Editing a minibinder against a Vibrio TfoX/Sxy family protein

The target is a TfoX/Sxy family DNA transformation protein from Vibrio, or possibly one domain of it.

Target sequence: MNKEFLNQCLNLLKRVGEAKYITLFGSYGVFINGNLIGKVIHDDFYVKADEELISFFLHRGISPYCYYKCNGHVVTNYYPVDVDDTKYFFELIHKVMISCESEKLVLSKKVTRFKDLQNLRLSTEKLLLKAGINDVDKLRLVGSVSACLAINQVHNIEINEQFLLSIEGAIRGVHWSTFSQGIRSELWLEYVDARSCIDVVLRCSDCVE

Starting binder: SMKRAFELILERLKDRIPERKVRVVRSIFNFFMLMIKKPKTRREATRFYKKVNAMLQAELAAWRAANQ

Backbone model:
Amino acid sequence: MNKEFLNQCLNLLKRVGEAKYITLFGSYGVFINGNLIGKVIHDDFYVKADEELISFFLHRGISPYCYYKCNGHVVTNYYPVDVDDTKYFFELIHKVMISCESEKLVLSKKVTRFKDLQNLRLSTEKLLLKAGINDVDKLRLVGSVSACLAINQVHNIEINEQFLLSIEGAIRGVHWSTFSQGIRSELWLEYVDARSCIDVVLRCSDCVE
Amino acid sequence: SMKRAFELILERLKDRIPERKVRVVRSIFNFFMLMIKKPKTRREATRFYKKVNAMLQAELAAWRAANQ
């Protein structure tokens, strides 16, 4: 894997938004504003293509990234892009970003289970349901901080920052690890402050009837 | 209703306190509305409504003193 080329790609993408990456098996996944927009595989950059972009690439004779597994080969929706053609590169990146936001909107309307949201697992789903947050629309309505306050109250467990961010990421449709430090700090302070206020109110209720 | 009364209090306070404090108060309110719907918390929720109002008035008073 080519870390130097990855850094070159990230430097270009910072002009478009908050660019981040994760290490995958055999590649780097590249994100802008929490959305997976492409991959670095070996020495090449690939963009995630929707049906419209797939047609565009095929019309130009550009083939997708493919690989073999046990019983055949897999055709991906990732297509190579020349990062040195800067105008073309940014035009494609903007199209990919629009496609990711549209896909996220469509998926959010179809999702009926918490465990099927990004960042969330069956164990988290059970915590939310028991806390009275019965569906994804309710979770979006009350927000991540209130959800964590309810989980803390109902289950008597301590909430950590990563757990809070996982729920917020699920609401926004982004991977929790891509949040900026400013967002992380503001959200965590909101939870801590709210928790402290609730603890004081509960204590005063116990002391005075 | 309790939601309507809360929104009126928030409207009076939002321009006088930091944005993060507005978010904190809203998160607390949403938490209490979740807990009120549970039977075991209904009586406590009624008391908490009064205490939430008192807390909001105390926050406003403290903020006024700090900004004089």

Every structure here is predicted, and every binding outcome is inferred from those models rather than measured.

The first round is N30M, which I'd call neutral for predicted binding. In binder helix 2, N30 only grazes target L141, V142 and S146, while methionine settles against V142. That extra hydrophobic contact brings no clear benefit, so the starting design remains the template, the best design so far and the base for the next edit.

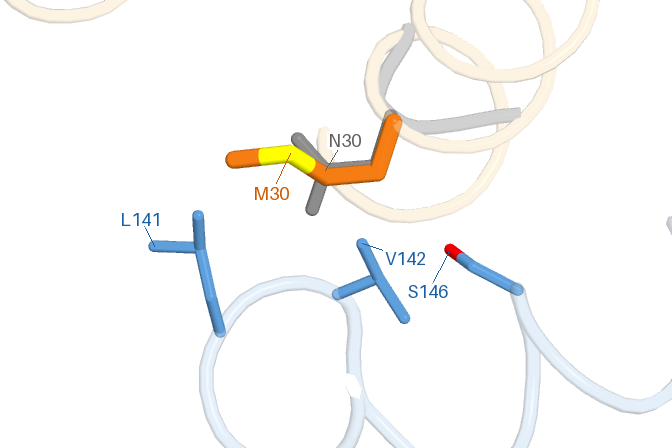
N30M beside target L141, V142 and S146, with the old side chain gray, the new one orange and target residues blue. These views use one predicted model apiece and draw its polar contacts as dashes; a bond that most other predictions lack is treated as absent in the text.

Next is F31E, a large predicted regression from the template. F31, also in helix 2, nestles against target L149, A150, Q153 and I198; with glutamate there, the binder cannot be placed reliably. The likely cost is trading an aromatic ring for a charge in a mostly nonpolar patch. F31 stays.

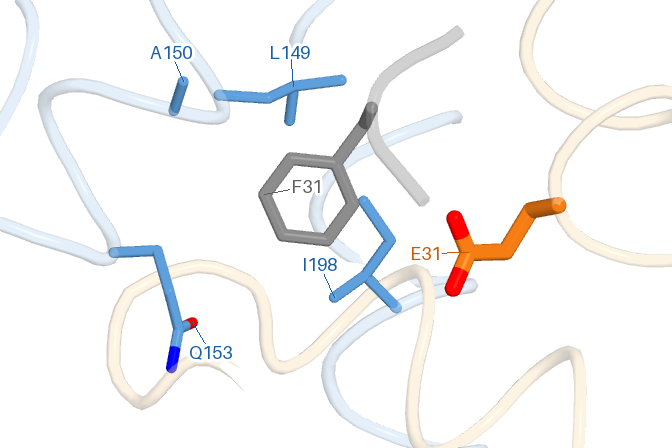
F31E laid onto the earlier design's pose, with target L149, A150, Q153 and I198.

The I9V variant, built from the same template, is predicted to bind neither more strongly nor more weakly. Neither side chain at this helix 1 position makes a lasting contact with the target in this pose, and the edit is dropped.

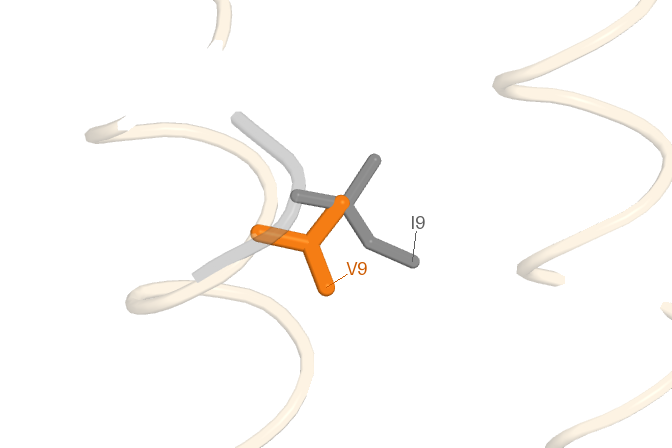
I9V, with no target residue near enough to draw.

With N30D and K51E together, affinity is estimated to be lower than the template's. Binder N30 lies at the edge of target L141, V142 and S146, and K51 in helix 3 just brushes target V201 and C204. The variant has no dependable pose. Carboxylates may be unwelcome beside these largely nonpolar surfaces, but I can't assign the loss to either edit, and neither is kept.

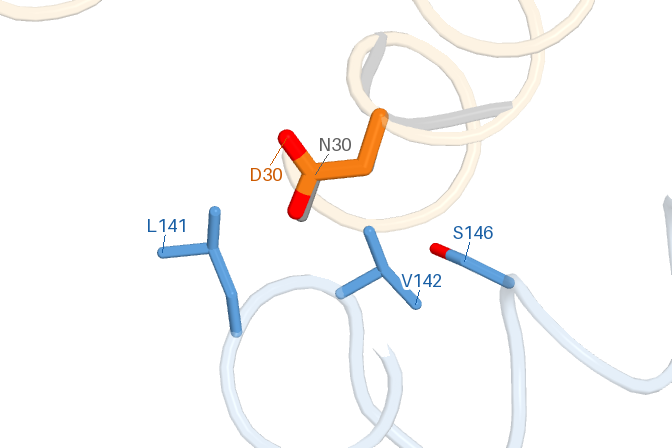
N30D beside target L141, V142 and S146.

For R23K, predicted binding is higher. In helix 2, R23 forms salt bridges with target E186 and E190 and leans on E190; lysine retains only the packing. Binder R20 also loses its bridge to target E186, while binder E44 gains contact with target V201 and L202. The local contacts don't explain the gain, though a small resettling of the binder might. R23K joins the template.

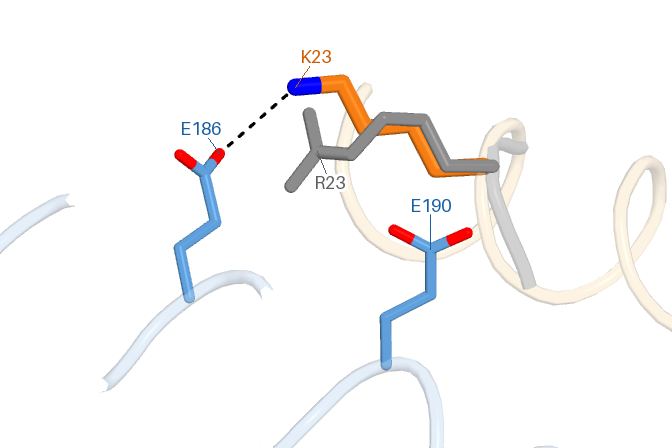
R23K beside target E186 and E190.

If you make K37E in this template, modelled binding goes down. The loop lysine has no persistent target contact here, whereas glutamate forms a salt bridge with target K138. But binder K23 loses its packing against target E190, and binder E44 leaves target V201 and L202. I suspect the new ion pair costs more elsewhere than it returns. K37 stays.

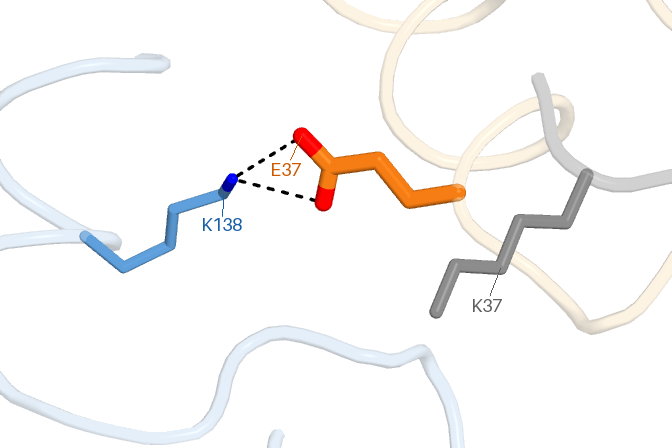
K37E beside target K138.

The next round pairs R4K with K38D, and I'd call it a winner for predicted binding, by a wide margin. R4 in helix 1 has no settled target contact, and lysine only skims target C204. Binder loop position 38 holds no steady contact before or after. The pose shifts, however: in helix 1, A5 now meets target V201 and L8 meets target V200 and C204, while binder E44 gives up target V201 and L202. This hydrophobic packing plausibly explains the gain, though neither edit can be credited alone. Both enter the template.

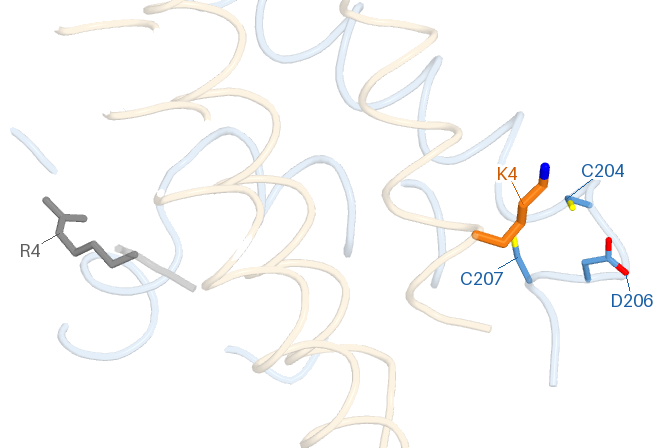
R4K near target C204, D206 and C207, with the old binder laid onto the new pose.

Then comes M35G, with no real predicted change from the new template. M35 in helix 2 lies across target A150, Q153 and V154, and glycine gives all that up. Those contacts appear dispensable, but with nothing gained the template keeps methionine.

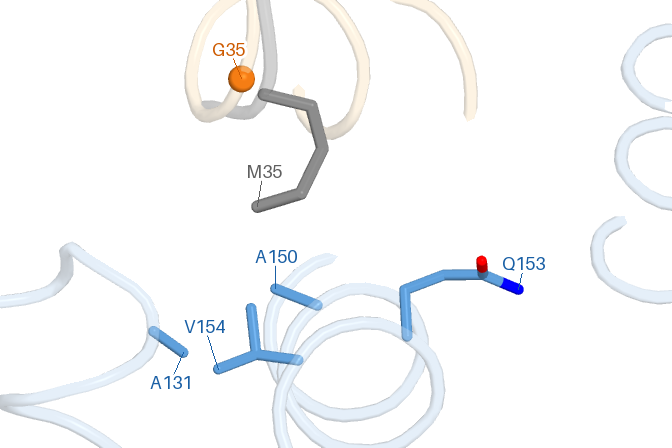
M35G with target A131, A150, Q153 and V154.

The variant carrying A5V and M35I is modelled as neither a stronger nor a weaker binder than the template. Valine rests on target V201 just as alanine does, while isoleucine loses methionine's hold on target A150, Q153 and V154. This fits a modest role for binder position 35. Neither edit is retained.

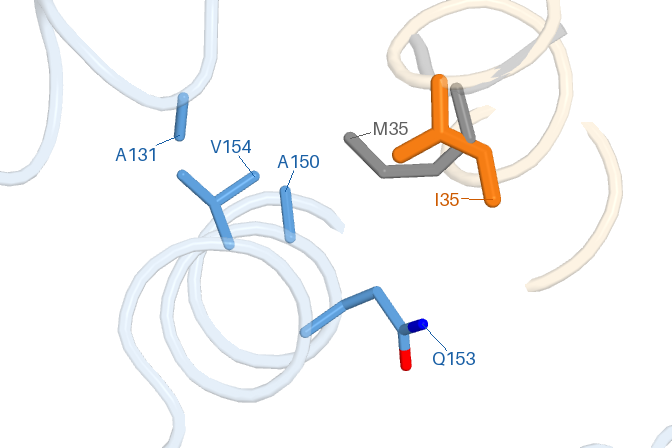
M35I with target A131, A150, Q153 and V154.

With R12K and S27A, estimated affinity is close to the template's. In helix 1, lysine preserves arginine's hydrogen bond to target S196 and its packing against C197, but loses V200. In helix 2, alanine loses serine's hydrogen bond to target E190 while keeping the V145 contact and the backbone hydrogen bond to S146. The surviving contacts seem sufficient, and the template stands.

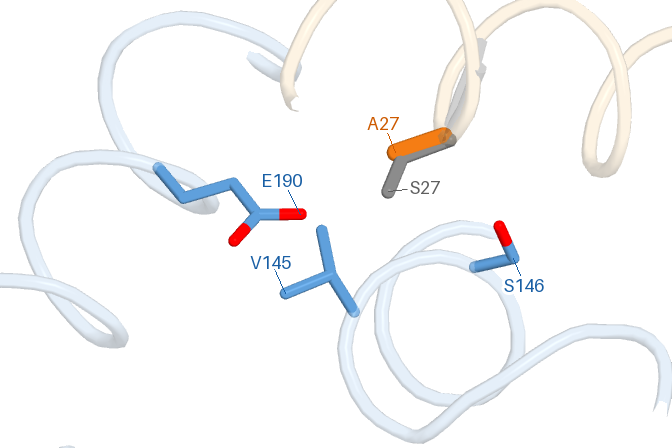
S27A beside target V145, S146 and E190.

For R20K with K23M, both in helix 2, predicted binding is steady. R20 bridges to target E186 and D193 and rests against L189, whereas lysine hardly reaches them. Methionine at binder position 23 keeps the packing against target E190, and binder R16 stops packing against target D193. The R20 salt bridges apparently matter less than their appearance suggests. Both edits are set aside.

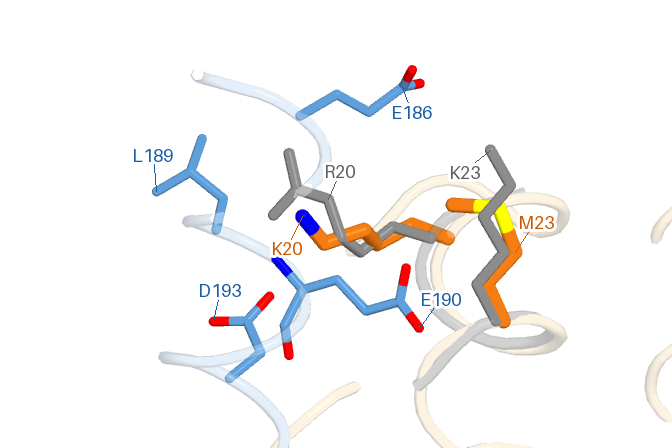
R20K and K23M beside target E186, L189, E190 and D193.

If you make S27F, computed binding stays put. Phenylalanine keeps the contacts with target V145 and S146 and replaces the hydrogen bond to E190 with packing. Nearby, binder R20 moves its packing from target L189 to E190, and binder K23 trades packing for salt bridges to target E186 and E190. There seems to be room for a ring but no reward for it, so S27 stays.

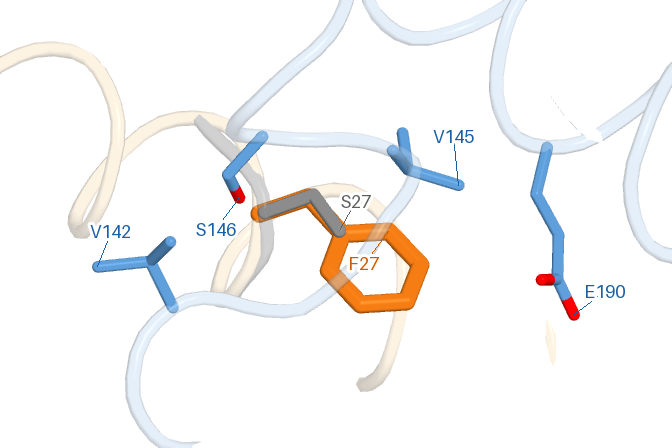
S27F among target V142, V145, S146 and E190.

I'd call S1I neutral for predicted binding. The binder's N-terminal serine has no stable partner, while isoleucine reaches target D206, C207 and E209. Contacts between chain ends may be too mobile to contribute much, and the edit is not carried forward.

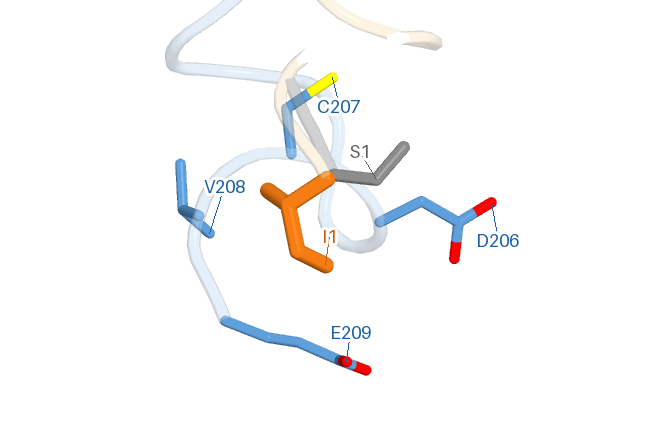
S1I beside target D206, C207, V208 and E209.

The following round, R16I, registers as essentially no predicted change from the template. In the loop between helices 1 and 2, R16 both lies against target D193 and forms a salt bridge with it. Isoleucine makes only glancing contact, and binder L13 also loses its packing there. This bridge too looks expendable, though the template keeps R16.

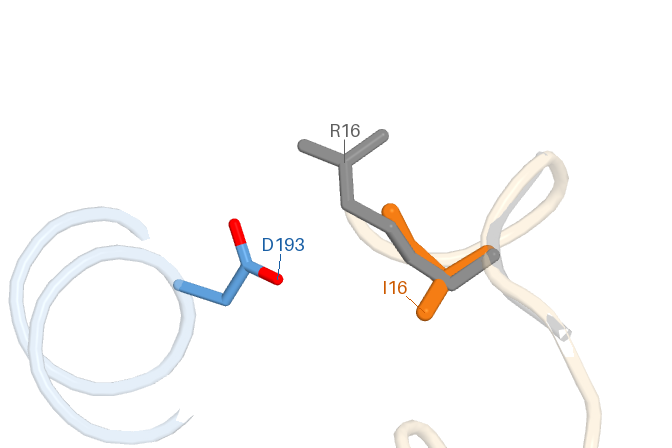
R16I near target D193, with the old binder laid onto the new pose.

Built from the template, the variant with L34W and M35F is predicted to be the weaker binder. L34 in helix 2 sits against target I133 and V142. Tryptophan keeps both, adds G132 and K138, and hydrogen-bonds to the A131 backbone. Phenylalanine keeps methionine's contacts with target A150 and V154 but loses Q153. The contacts alone don't explain the decline; two adjacent bulky rings may fit awkwardly, or either could be responsible. Both are dropped.

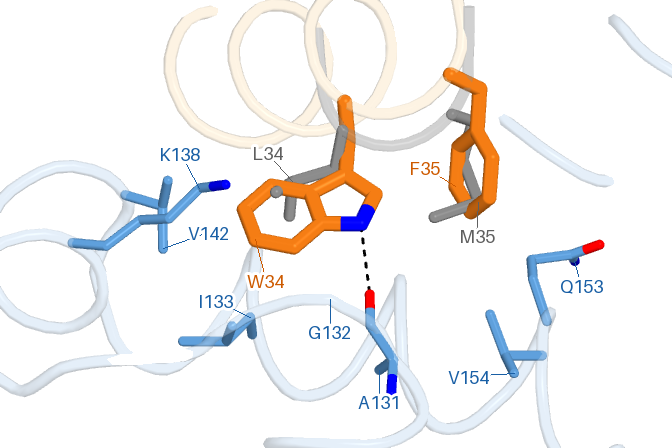
L34W and M35F with target A131, G132, I133, K138, V142, Q153 and V154.

The affinity of the A5Y and I9V variant is estimated to be near the template's. Tyrosine keeps alanine's contact with target V201 and adds S205. Binder I9, which in the current pose touches target C197 and V201, holds only C197 once shortened to valine. The effects may be small or may cancel, and the template is unchanged.

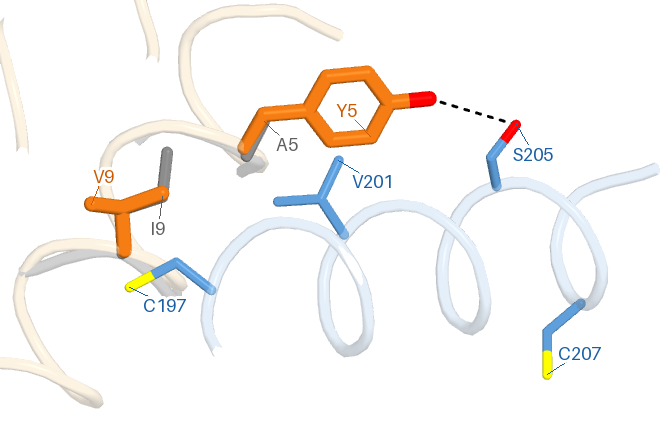
A5Y and I9V with target C197, V201, S205 and C207.

For R20M, predicted binding holds level. Methionine loses the salt bridges to target E186 and D193, keeps contact with L189 and adds packing against E190. Binder K23 picks up a bridge to target E186, perhaps compensating, while binder E19 brings a like charge near that same residue. R20 is retained.

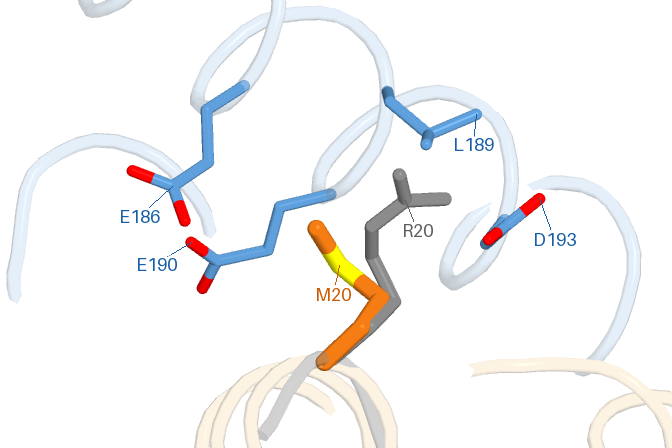
R20M beside target E186, L189, E190 and D193.

The best design overall carries R4K, R23K and K38D. It has a confidently modelled interface and is predicted to bind far better than the start.

Final binder: SMKKAFELILERLKDRIPERKVKVVRSIFNFFMLMIKDPKTRREATRFYKKVNAMLQAELAAWRAANQ

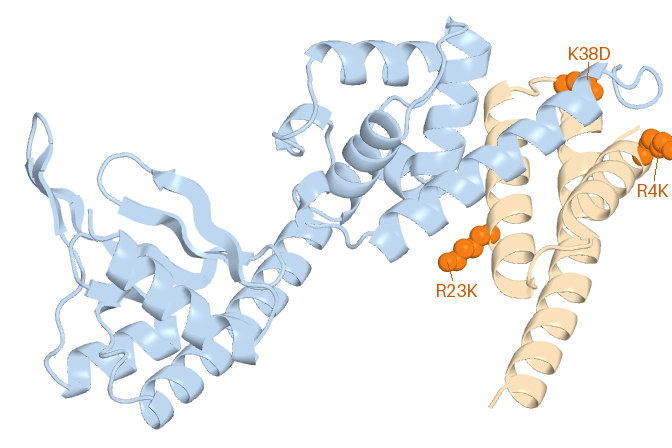
The final complex, with the target pale blue, the binder pale orange and side chains that differ from the start as orange spheres.

What the predictions favor against this target is a largely hydrophobic face built from two helices. On binder helix 2, F31 looks like an anchor against target L149, A150, Q153 and I198, and probably needs a large nonpolar side chain, though only glutamate is tried in its place. Binder V24 and I28, never edited, supply aliphatic packing around target A194, and binder L34 covers target I133 and V142. On helix 1, the nonpolar A5, L8, I9 and L13 together cover target C197, V200, V201 and C204. The favored pose comes with lysines at binder positions 4 and 23 and aspartate at 38, although these make little direct contact.

Binder R16, R20 and K23 suit the acidic target stretch of E186, E190 and D193, but each can give way to a nonpolar residue with little predicted change. Binder positions 5 and 27 accept small or aromatic side chains, and 35 can shrink to glycine. The changes the predictions disfavor are an acid at binder position 31 or 37, acids at 30 and 51 together, and paired aromatics at 34 and 35. They favor preserving the fit of both helices over adding an isolated salt bridge or more contacts at the rim.